Editing a nanobody against a Eubacteriales FMN reductase-like protein

The target was an NADPH-dependent FMN reductase-like domain-containing protein from Eubacteriales.

Target sequence, possibly a single domain: MSHKILIINGSPRRNGNTSIAVHWVQEGANSKGATVDILNLTSMKNVGNGCIGCRRCQNSDEYRCFINDDISQAVYAMTDYDVIVFAMPLYFGTVPAQMKSFMDRMYSHIKINNGHMANPKFENKAFVIIATTGAENSNGLPLLEEYMKDFALEFKTRLYSFVIPSCNADRNVLLEKIDVREQAEYFGEKLANI

Starting nanobody, numbered sequentially along the chain: EVQLVESGGGLVQAGGSLRLFCAASGFTFSDYNIAWLRQAPGKRREWVALIETDGEIDYADSVKDRFTISRDNAKNTVSLQMNSLKPEDTAIYFCARLRNYTITLWGQGTQVTVSS

Computed backbone of the complex, before any changes:
């Protein structure tokens, strides 16, 4: 059975390095029969400051945010996917503000007063990081990976990561990195079968 | 010095076998996933096999059932047993170290040539 993959693209530019990597990962996943939906955060109407602490989701039996906007709809629908990808450039070694706002709204999938029980639909799903960074050292992103590991544990998901070093905001840099394309396509193939 | 060194390449007739080795030094070997990749003349580099820290293994479809990857954490080595070799397996074979799925180190490569 082919995987359904959601890529949440936090790239501020449609043709930037993160978006290029996302395209290559999509090609790899598609080559193995997965379907990939891409959600570009820059195209969404962000009408709040992430979670506003209203607790409406906590006073409901539903796993949804009750703010009426595009983010709430996307967060609710994400359980329809087997693999959920957080793709973004890193600012100060972590997720950019728009991605964090999306992630904050995922707290609607947790019942705080019931032992921090996450929506059981997440169990056995995979969370994935695709990160571009300007740092030349590609020894991974240990602080971000530890943060995302804890985040994945809240939802009982698996965690995978693919980090692309030595990137800046200029999209041409990634197009010149031939080996990165092959790595991204391979990573996409892997995501199709996890 | 942090490095990966491949060995075991050479010339072999179609249908034959070779065993490649990758020796690691200068880092905690058991913390990393290890992959073999290959590059044939005029083609893009492609992955061949991956062995994860927990022993989980994945193969490219083109080599499945013919190639076997294994690791020996005590000796800091990974090997690739290649059986039933075909001319299309001719390539430079590279060992790579991965943290999760990020390649962090490449070996220099070893040539495998399969004659018909």
């Amino acid at each position: 059975m082919s995987h359904k993959i959601l890529i949440i693209n936090g790239s501020p530019r449609r043709n930037g390095n993160t978006s290029i990597a996302v395209h290559w990962v999509q090609e790899g996943a598609n080559s193995k029969g997965a379907t990939v939906d891409i959600l570009n955060l820059t195209s969404m109407k962000n009408v709040g400051n992430g979670c506003i602490g209203c607790r409406r989701c906590q006073n409901s039996d539903e796993y949804r945010c009750f703010i009426n906007d595009d983010i709430s709809q996307a967060v609710y629908a994400m359980t329809d996917y087997d693999v959920i990808v957080f793709a973004m450039p890193l600012y100060f070694g972590t997720v950019p503000a728009q991605m964090k706002s999306f992630m904050d709204r995922m707290y609607s999938h947790i019942k705080i007063n019931n032992g921090h029980m996450a929506n059981p639909k997440f169990e056995n799903k995979a969370f994935v990081i695709i990160a571009t960074t300007g740092a030349e050292n590609s020894n991974g992103l240990p602080l971000l990976e530890e943060y995302m590991k804890d985040f994945a544990l809240e939802f009982k998901t698996r965690l995978y990561s693919f980090v692309i070093p030595s990137c800046n905001a200029d999209r041409n840099v990634l197009l010149e990195k031939i080996d990165v394309r092959e790595q991204a396509e391979y990573f996409g193939e892997k995501l199709a079968n996890i | 010095e942090v490095q990966l060194v491949e060995s075991g390449g050479g010339l072999v007739q179609a249908g034959g076998s070779l065993r490649l080795f990758c020796a690691a030094s200068g880092f905690t070997f058991s913390d990393y996933n290890i992959a073999w990749l290959r590059q044939a003349p005029g083609k893009r580099r492609e992955w061949v096999a991956l062995i994860e820290t927990d022993g989980e293994i994945d193969y490219a479809d083109s080599v499945k059932d013919r190639f076997t990857i294994s690791r020996d954490n005590a000796k800091n080595t990974v090997s690739l047993q290649m059986n039933s070799l075909k001319p299309e397996d001719t390539a430079i074979y590279f060992c790579a170290r991965l943290r999760n799925y990020t390649i962090t180190l490449w070996g220099q490569g070893t040539q495998v040539t399969v004659s018909s």

All structures and outcomes here were computed predictions, and none was confirmed by experiment.

Candidate 1. The edits were E56R+Y101M+T102N, with the starting nanobody as the reference. In CDR2, Glu56 had no stable contact. In CDR3, Tyr101 lay against the target's Tyr160, Phe187 and Lys190 and paired backbones with Ser161, while Thr102 touched Val163 and hydrogen-bonded to its backbone. Predicted affinity came out higher, and this became the reference. Arg56 reached the target's Tyr160 and Arg158, Met101 kept the tyrosine's contacts, and Asn102 added Phe162. The pose shifted too: framework Arg44 traded a salt bridge with the target's Glu182 for one with Glu189, and framework Trp47 gained contacts with Tyr186 and Lys190. Broader coverage of the target's strands may have helped, though no single edit could be credited.

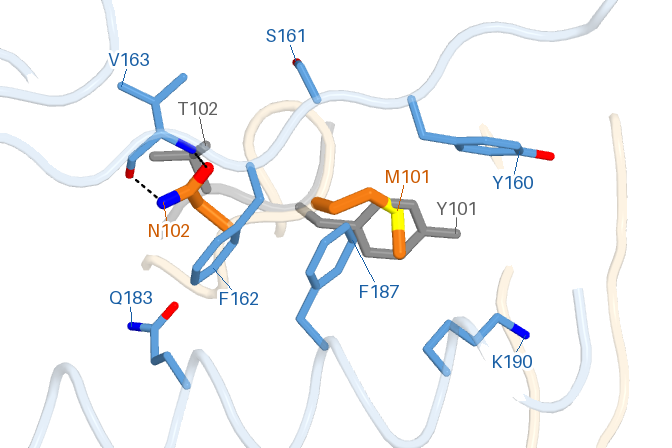
Y101M and T102N near target Tyr160, Phe162, Val163 and Phe187, with old side chains gray, new ones orange and target residues blue. Dashes in these pictures mark polar contacts in a single prediction; only those that persist from model to model count as bonds in the text.

Candidate 2. N102S changed the CDR3 asparagine that rested on the target's Phe162 and Val163 and hydrogen-bonded to the Val163 backbone. This variant probably bound less strongly, going by the prediction, and was dropped. Serine kept the hydrogen bond but lost the packing, and the binder's Trp47 and Ile103 lost hydrogen bonds to the target's Tyr186 and Gln183. Serine seemed too small to cover this stretch of strand.

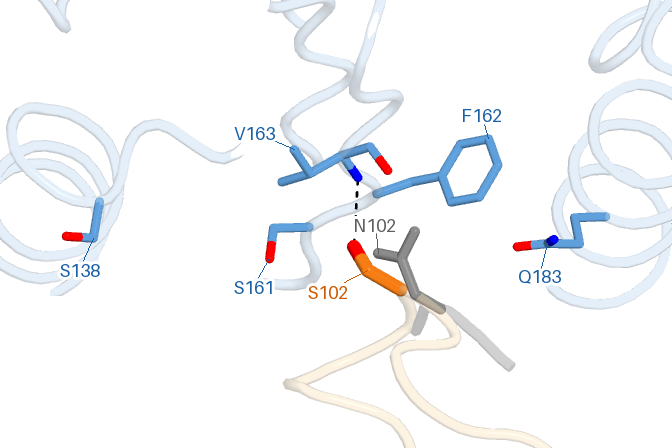
N102S beside target Ser161, Phe162 and Val163.

Candidate 3. R99Q+I103S altered CDR3 at Arg99, which touched the target's Asn139 and formed a salt bridge with Glu145, and at Ile103, which made a backbone hydrogen bond to Gln183. The reference was predicted to be the far better binder and stayed. The variant could not be placed reliably on the target. Losing a charge pair or a hydrophobic side chain could have been responsible, but the two were not separated.

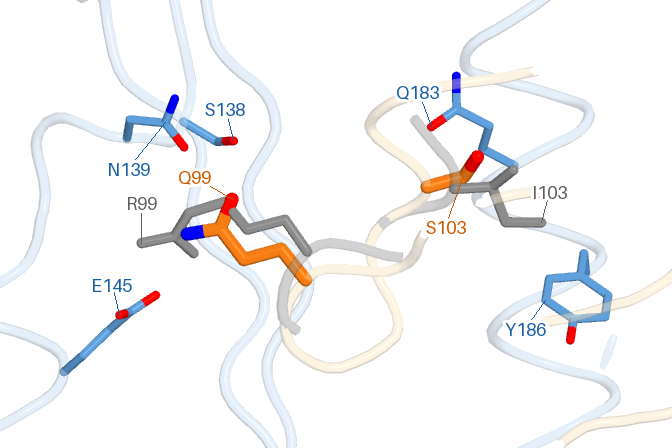
R99Q and I103S with target Asn139, Glu145 and Gln183.

Candidate 4. M101F replaced the CDR3 methionine that sat among the target's Tyr160, Phe187 and Lys190 and paired backbones with Ser161. According to the prediction, it made the binder far worse at holding the target, so Met101 stayed. No dependable pose emerged. A rigid ring may have fitted poorly where methionine could flex between strand and helix. The starting tyrosine had been accommodated, however, so any such limit presumably depended on the shifted pose or the neighboring edits.

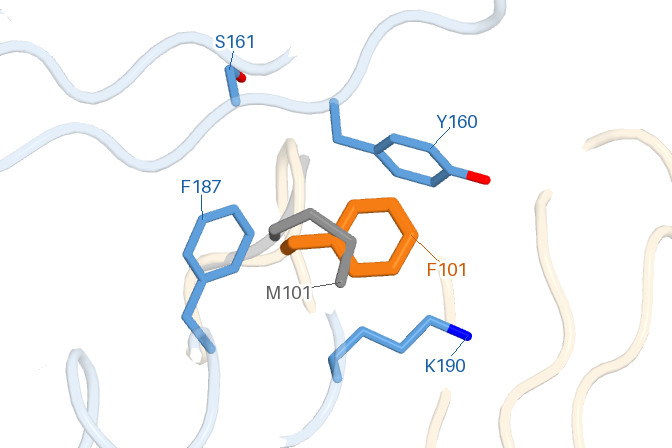
M101F among target Tyr160, Ser161, Phe187 and Lys190.

Candidate 5. D58E+R99T+N100T touched both loops. In CDR2, Asp58 formed a salt bridge with the target's Lys190. In CDR3, Arg99 met the target's Asn139 and Glu145, and Asn100 hydrogen-bonded to Ser161. These edits lowered predicted affinity sharply and were discarded. With no trustworthy pose, the cause stayed open, although removing the Arg99 charge or putting branched threonines into the loop might have disturbed its fit.

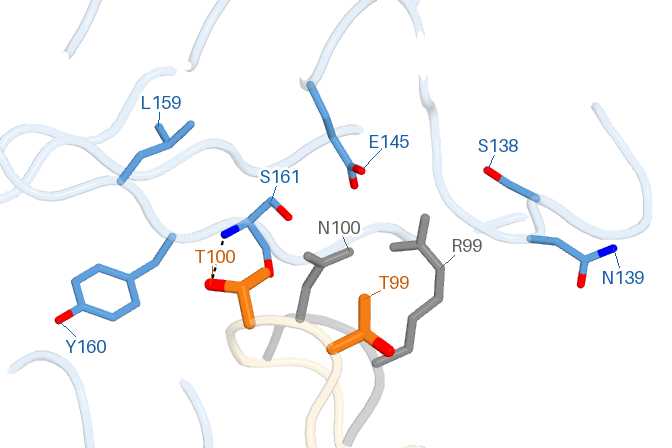
N100T and R99T near target Asn139, Glu145 and Ser161.

Candidate 6. E52D+N102T shortened CDR2 Glu52, which leaned on the target's Tyr160, and restored threonine in place of Asn102, which contacted Phe162 and Val163. Computed affinity was far below that of the reference, which was kept. The complex had no convincing arrangement. Both edits reduced side-chain reach and might have loosened the hold on the strands, but threonine had been tolerated in the starting design and could not be blamed alone.

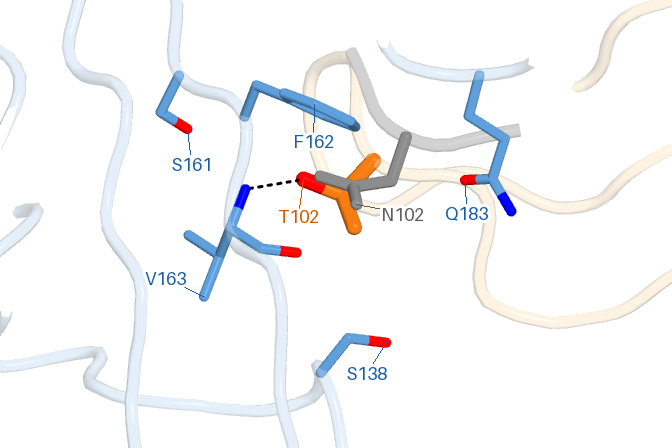
N102T next to target Ser161, Phe162 and Val163.

Candidate 7. Y59D replaced a CDR2 tyrosine that only grazed the target's Asn193. In the model, this variant bound about as strongly as the reference, and it was not adopted. Asp59 made no lasting contact, suggesting that the ring at this edge of the interface had contributed little.

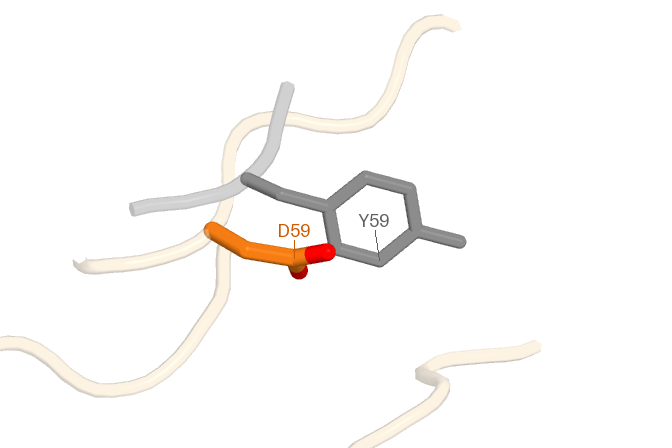
Y59D, with no target residue near enough to be drawn.

Candidate 8. L50G+Y59K+M101L changed CDR2 Leu50, which lay against the target's Lys190, Tyr59, which brushed Asn193, and CDR3 Met101, which sat among Tyr160, Phe187 and Lys190. The reference was roughly matched in predicted binding and remained in place. Gly50 lost its contact, Lys59 still only skimmed the target's Asn193, and Leu101 kept methionine's partners while adding packing with Ser161 and Phe162. Among other changes, the binder's Glu52 gained a salt bridge to Lys190 and Arg56 lost its hydrogen bond to Tyr160. Gains and losses may have canceled, and leucine looked acceptable at 101, at least in this combination.

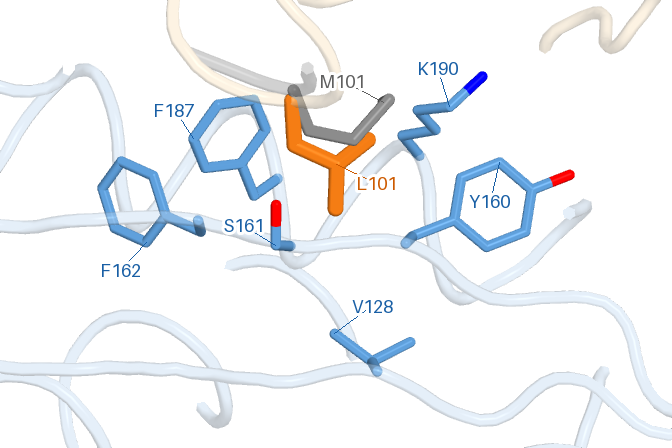
M101L surrounded by target Tyr160, Phe162, Phe187 and Lys190.

Candidate 9. R56L+N100E+M101T replaced CDR2 Arg56, which contacted the target's Arg158 and Tyr160, CDR3 Asn100, which hydrogen-bonded to Ser161, and Met101, which reached Tyr160, Phe187 and Lys190. The prediction had the binder holding the target far less well, and the edits were set aside. No reliable pose was found. All these residues had gripped the same target strand, so their combined replacement plausibly removed too much support there.

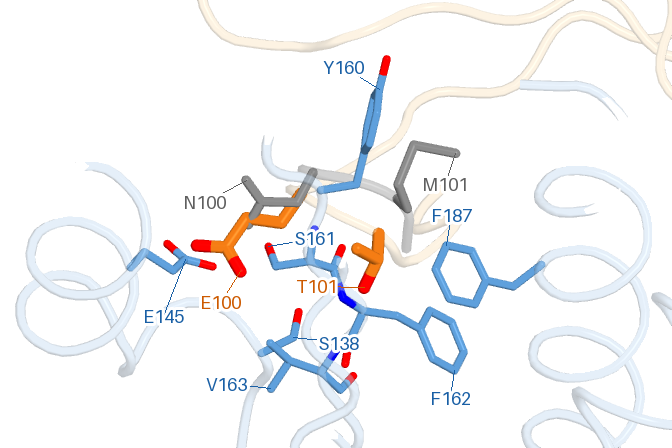
M101T and N100E laid onto the earlier design's pose, near target Glu145, Tyr160, Ser161 and Phe187.

Candidate 10. R56S changed only the CDR2 arginine, which hydrogen-bonded to the target's Tyr160 and lay against the like-charged Arg158. The edit reduced modelled affinity, so arginine stayed. Ser56 made no steady contact. The binder's Trp47 also lost its packing with the target's Tyr186, and Arg99 lost Asn139 and Glu145. Arginine's reach and flat guanidinium group, which can stack against another arginine, apparently outweighed any charge repulsion.

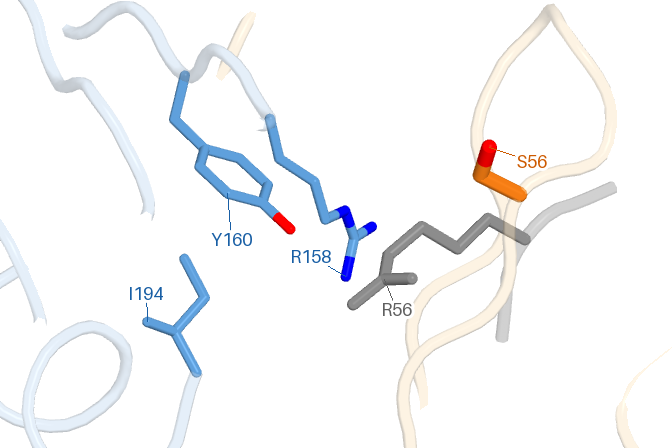
R56S near target Arg158 and Tyr160.

Candidate 11. L50F enlarged the CDR2 leucine resting against the target's Lys190. Expected affinity was higher than the reference's, and the edit was carried forward. Phe50 had the same partner, so the contacts alone did not explain the gain. A broad ring may simply have covered the hydrocarbon stem of the lysine better.

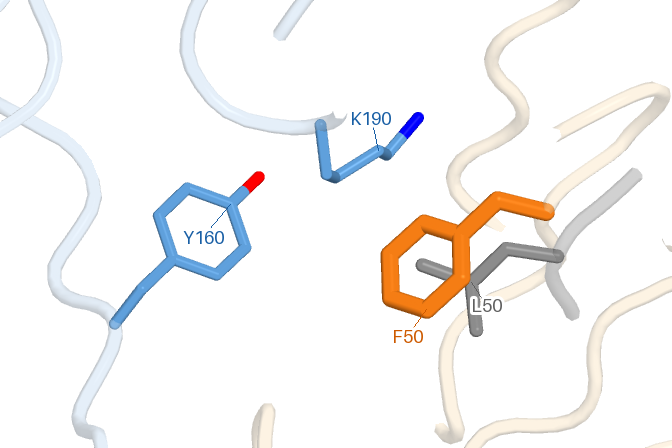
L50F beside target Tyr160 and Lys190.

Candidate 12. D58S+Y59D changed adjacent CDR2 residues. Asp58 had a salt bridge with the target's Lys190, and Tyr59 now made a backbone hydrogen bond to Asn193. The variant was predicted to bind more strongly and took over as the reference. Ser58 hydrogen-bonded to Lys190, Asp59 preserved the backbone bond, and the binder's Arg44 gained contact with the target's Tyr186. The salt bridge thus appeared dispensable. Y59D alone had made little difference, but that was before Phe50 arrived, so the gain could not be firmly assigned to serine.

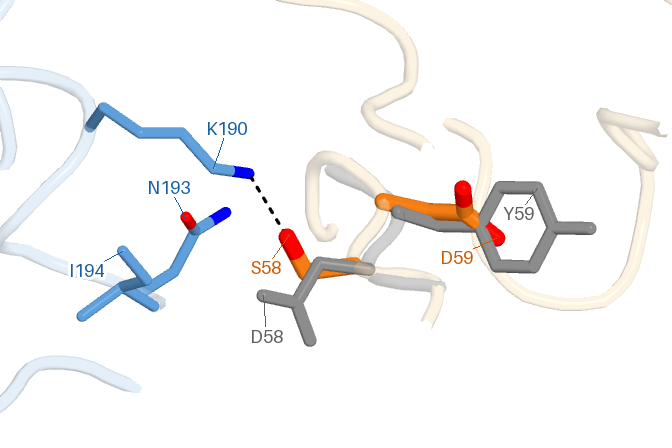
D58S and Y59D near target Lys190, Asn193 and Ile194.

Candidate 13. E52L+R99Y+N100Y replaced CDR2 Glu52, hydrogen-bonded to the target's Tyr160, CDR3 Arg99, paired with Glu145, and Asn100, which lay along Tyr160 and hydrogen-bonded to Ser161. The reference remained the better binder by a wide computed margin and was retained. Leu52 hardly reached the target's Tyr160. Tyr99 bonded to the Gly140 backbone, while Tyr100 bonded to the backbones of Asn139 and Leu141 and touched Gly140, Glu145, Ser161 and Val163. The binder also lost its Arg56 contact with Arg158 and its Asp59 bond to Asn193. The new contacts apparently could not replace the lost salt bridge and hydrogen bonds to the strand.

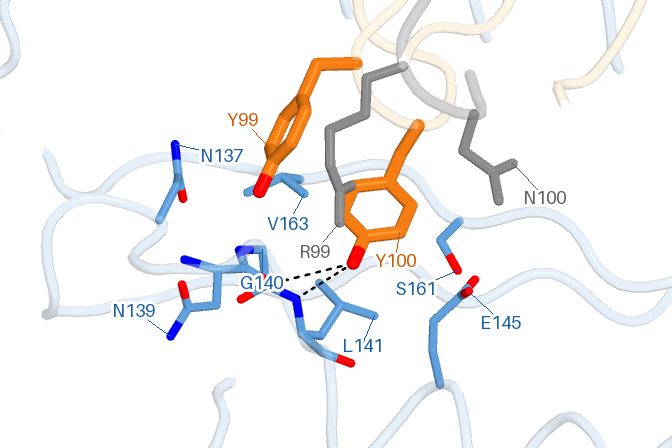
N100Y and R99Y with target Asn139, Gly140, Leu141, Glu145 and Ser161.

Candidate 14. D54G removed the side chain of a CDR2 aspartate that had no stable contact with the target. According to the model, this made the binder better at holding the target, and it became the reference. Gly54 made no stable contact either, leaving the result unexplained by the interface. Glycine might have eased the loop's turn, or losing the charge might have helped indirectly.

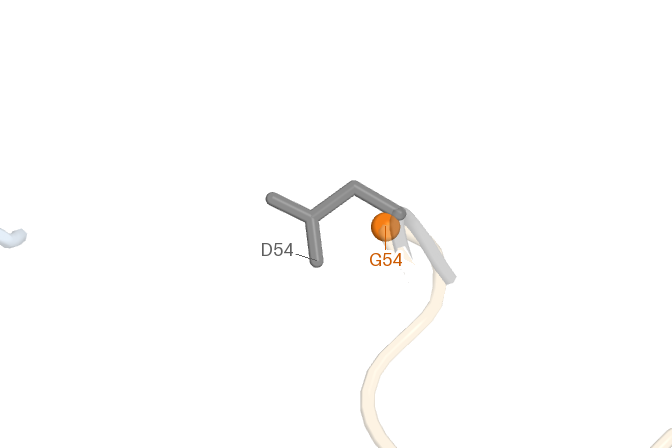
D54G, with no target residue within drawing range.

Candidate 15. F50P replaced the CDR2 ring that by then covered the target's Lys190 and Ile194. It cut predicted affinity steeply, and Phe50 was kept. The variant had no credible pose. Glycine had been tolerated here alongside other edits, so lost bulk was probably only part of the explanation. Proline's constrained backbone and missing amide hydrogen may have distorted the base of CDR2.

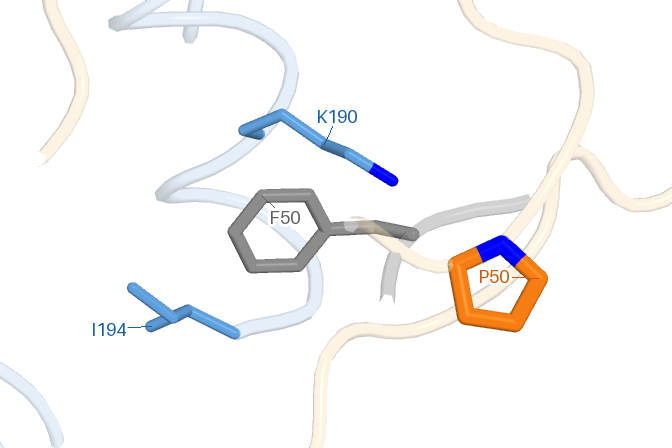
F50P facing target Lys190 and Ile194.

Candidate 16. R56N+D59E+M101W changed CDR2 Arg56, which lay against the target's Arg158, Asp59, whose backbone bonded to Asn193, and CDR3 Met101, nestled among Tyr160, Ser161, Phe162, Phe187 and Lys190. Predicted affinity fell far below the reference's, and the edits were not kept. The model could not settle on a pose. That agreed with the earlier losses from shortening residue 56 or placing phenylalanine at 101, though these edits were not tested separately.

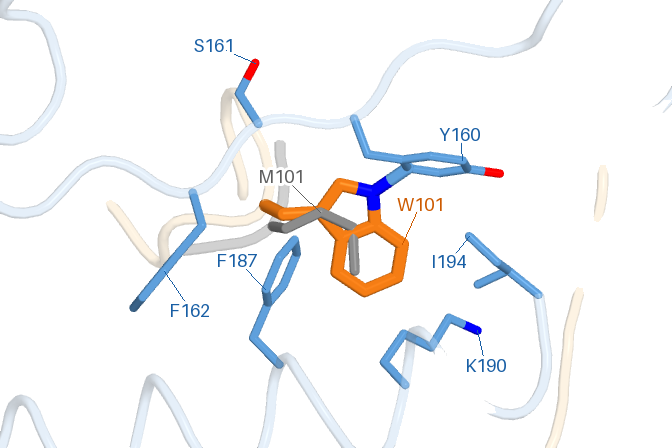
M101W among target Tyr160, Phe162, Phe187 and Lys190.

The best design overall was candidate 14, carrying L50F+D54G+E56R+D58S+Y59D+Y101M+T102N. It was predicted to bind far better than the starting nanobody, with a confidently modelled interface.

Final sequence: EVQLVESGGGLVQAGGSLRLFCAASGFTFSDYNIAWLRQAPGKRREWVAFIETGGRISDADSVKDRFTISRDNAKNTVSLQMNSLKPEDTAIYFCARLRNMNITLWGQGTQVTVSS

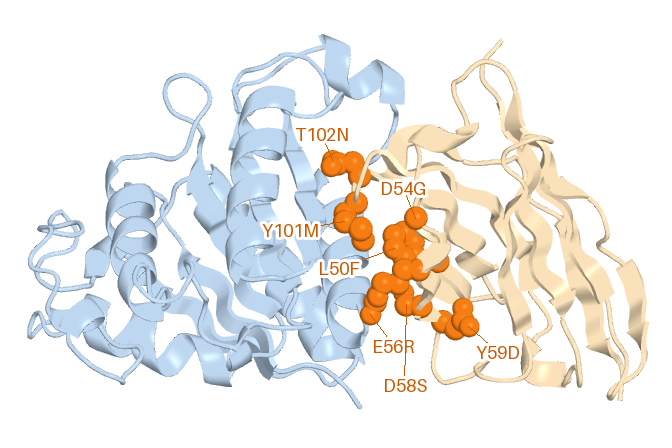
The whole final complex, with the target pale blue, the binder pale orange and the side chains that differ from the start as orange spheres.

The predictions favored a binder that gripped both the target's strand from Arg158 to Val163 and its helix from Gln183 to Asn193. In CDR3, that meant a flexible aliphatic residue at 101, methionine or possibly leucine, pairing backbones with the target's Ser161 and reaching toward Phe187. Flanking it, Asn100 hydrogen-bonded to the target's Ser161, and Asn102 covered Phe162 and Val163. In CDR2, the predictions favored an aromatic ring at 50 over the target's Lys190 and Ile194, a long arginine at 56 beside Arg158, and glycine at 54. Glu52 and Ser58 supplied hydrogen bonds to the target's Tyr160 and Lys190, while position 59 bonded through its backbone and seemed tolerant. The binder's Arg44, Arg45 and Trp47 held the helix around Tyr186 and Glu189, and its Ile103 and Trp106 covered the target's Ile178.

The clearest things to avoid, according to the predictions, were phenylalanine at 101 in this pose, proline at 50, and serine at 56 or 102. Replacing the binder's Glu52, Arg99 or Asn100 also went with large losses, but only ever in combination with other edits, and Arg99 had no steady contact in the final model, so keeping those was a precaution.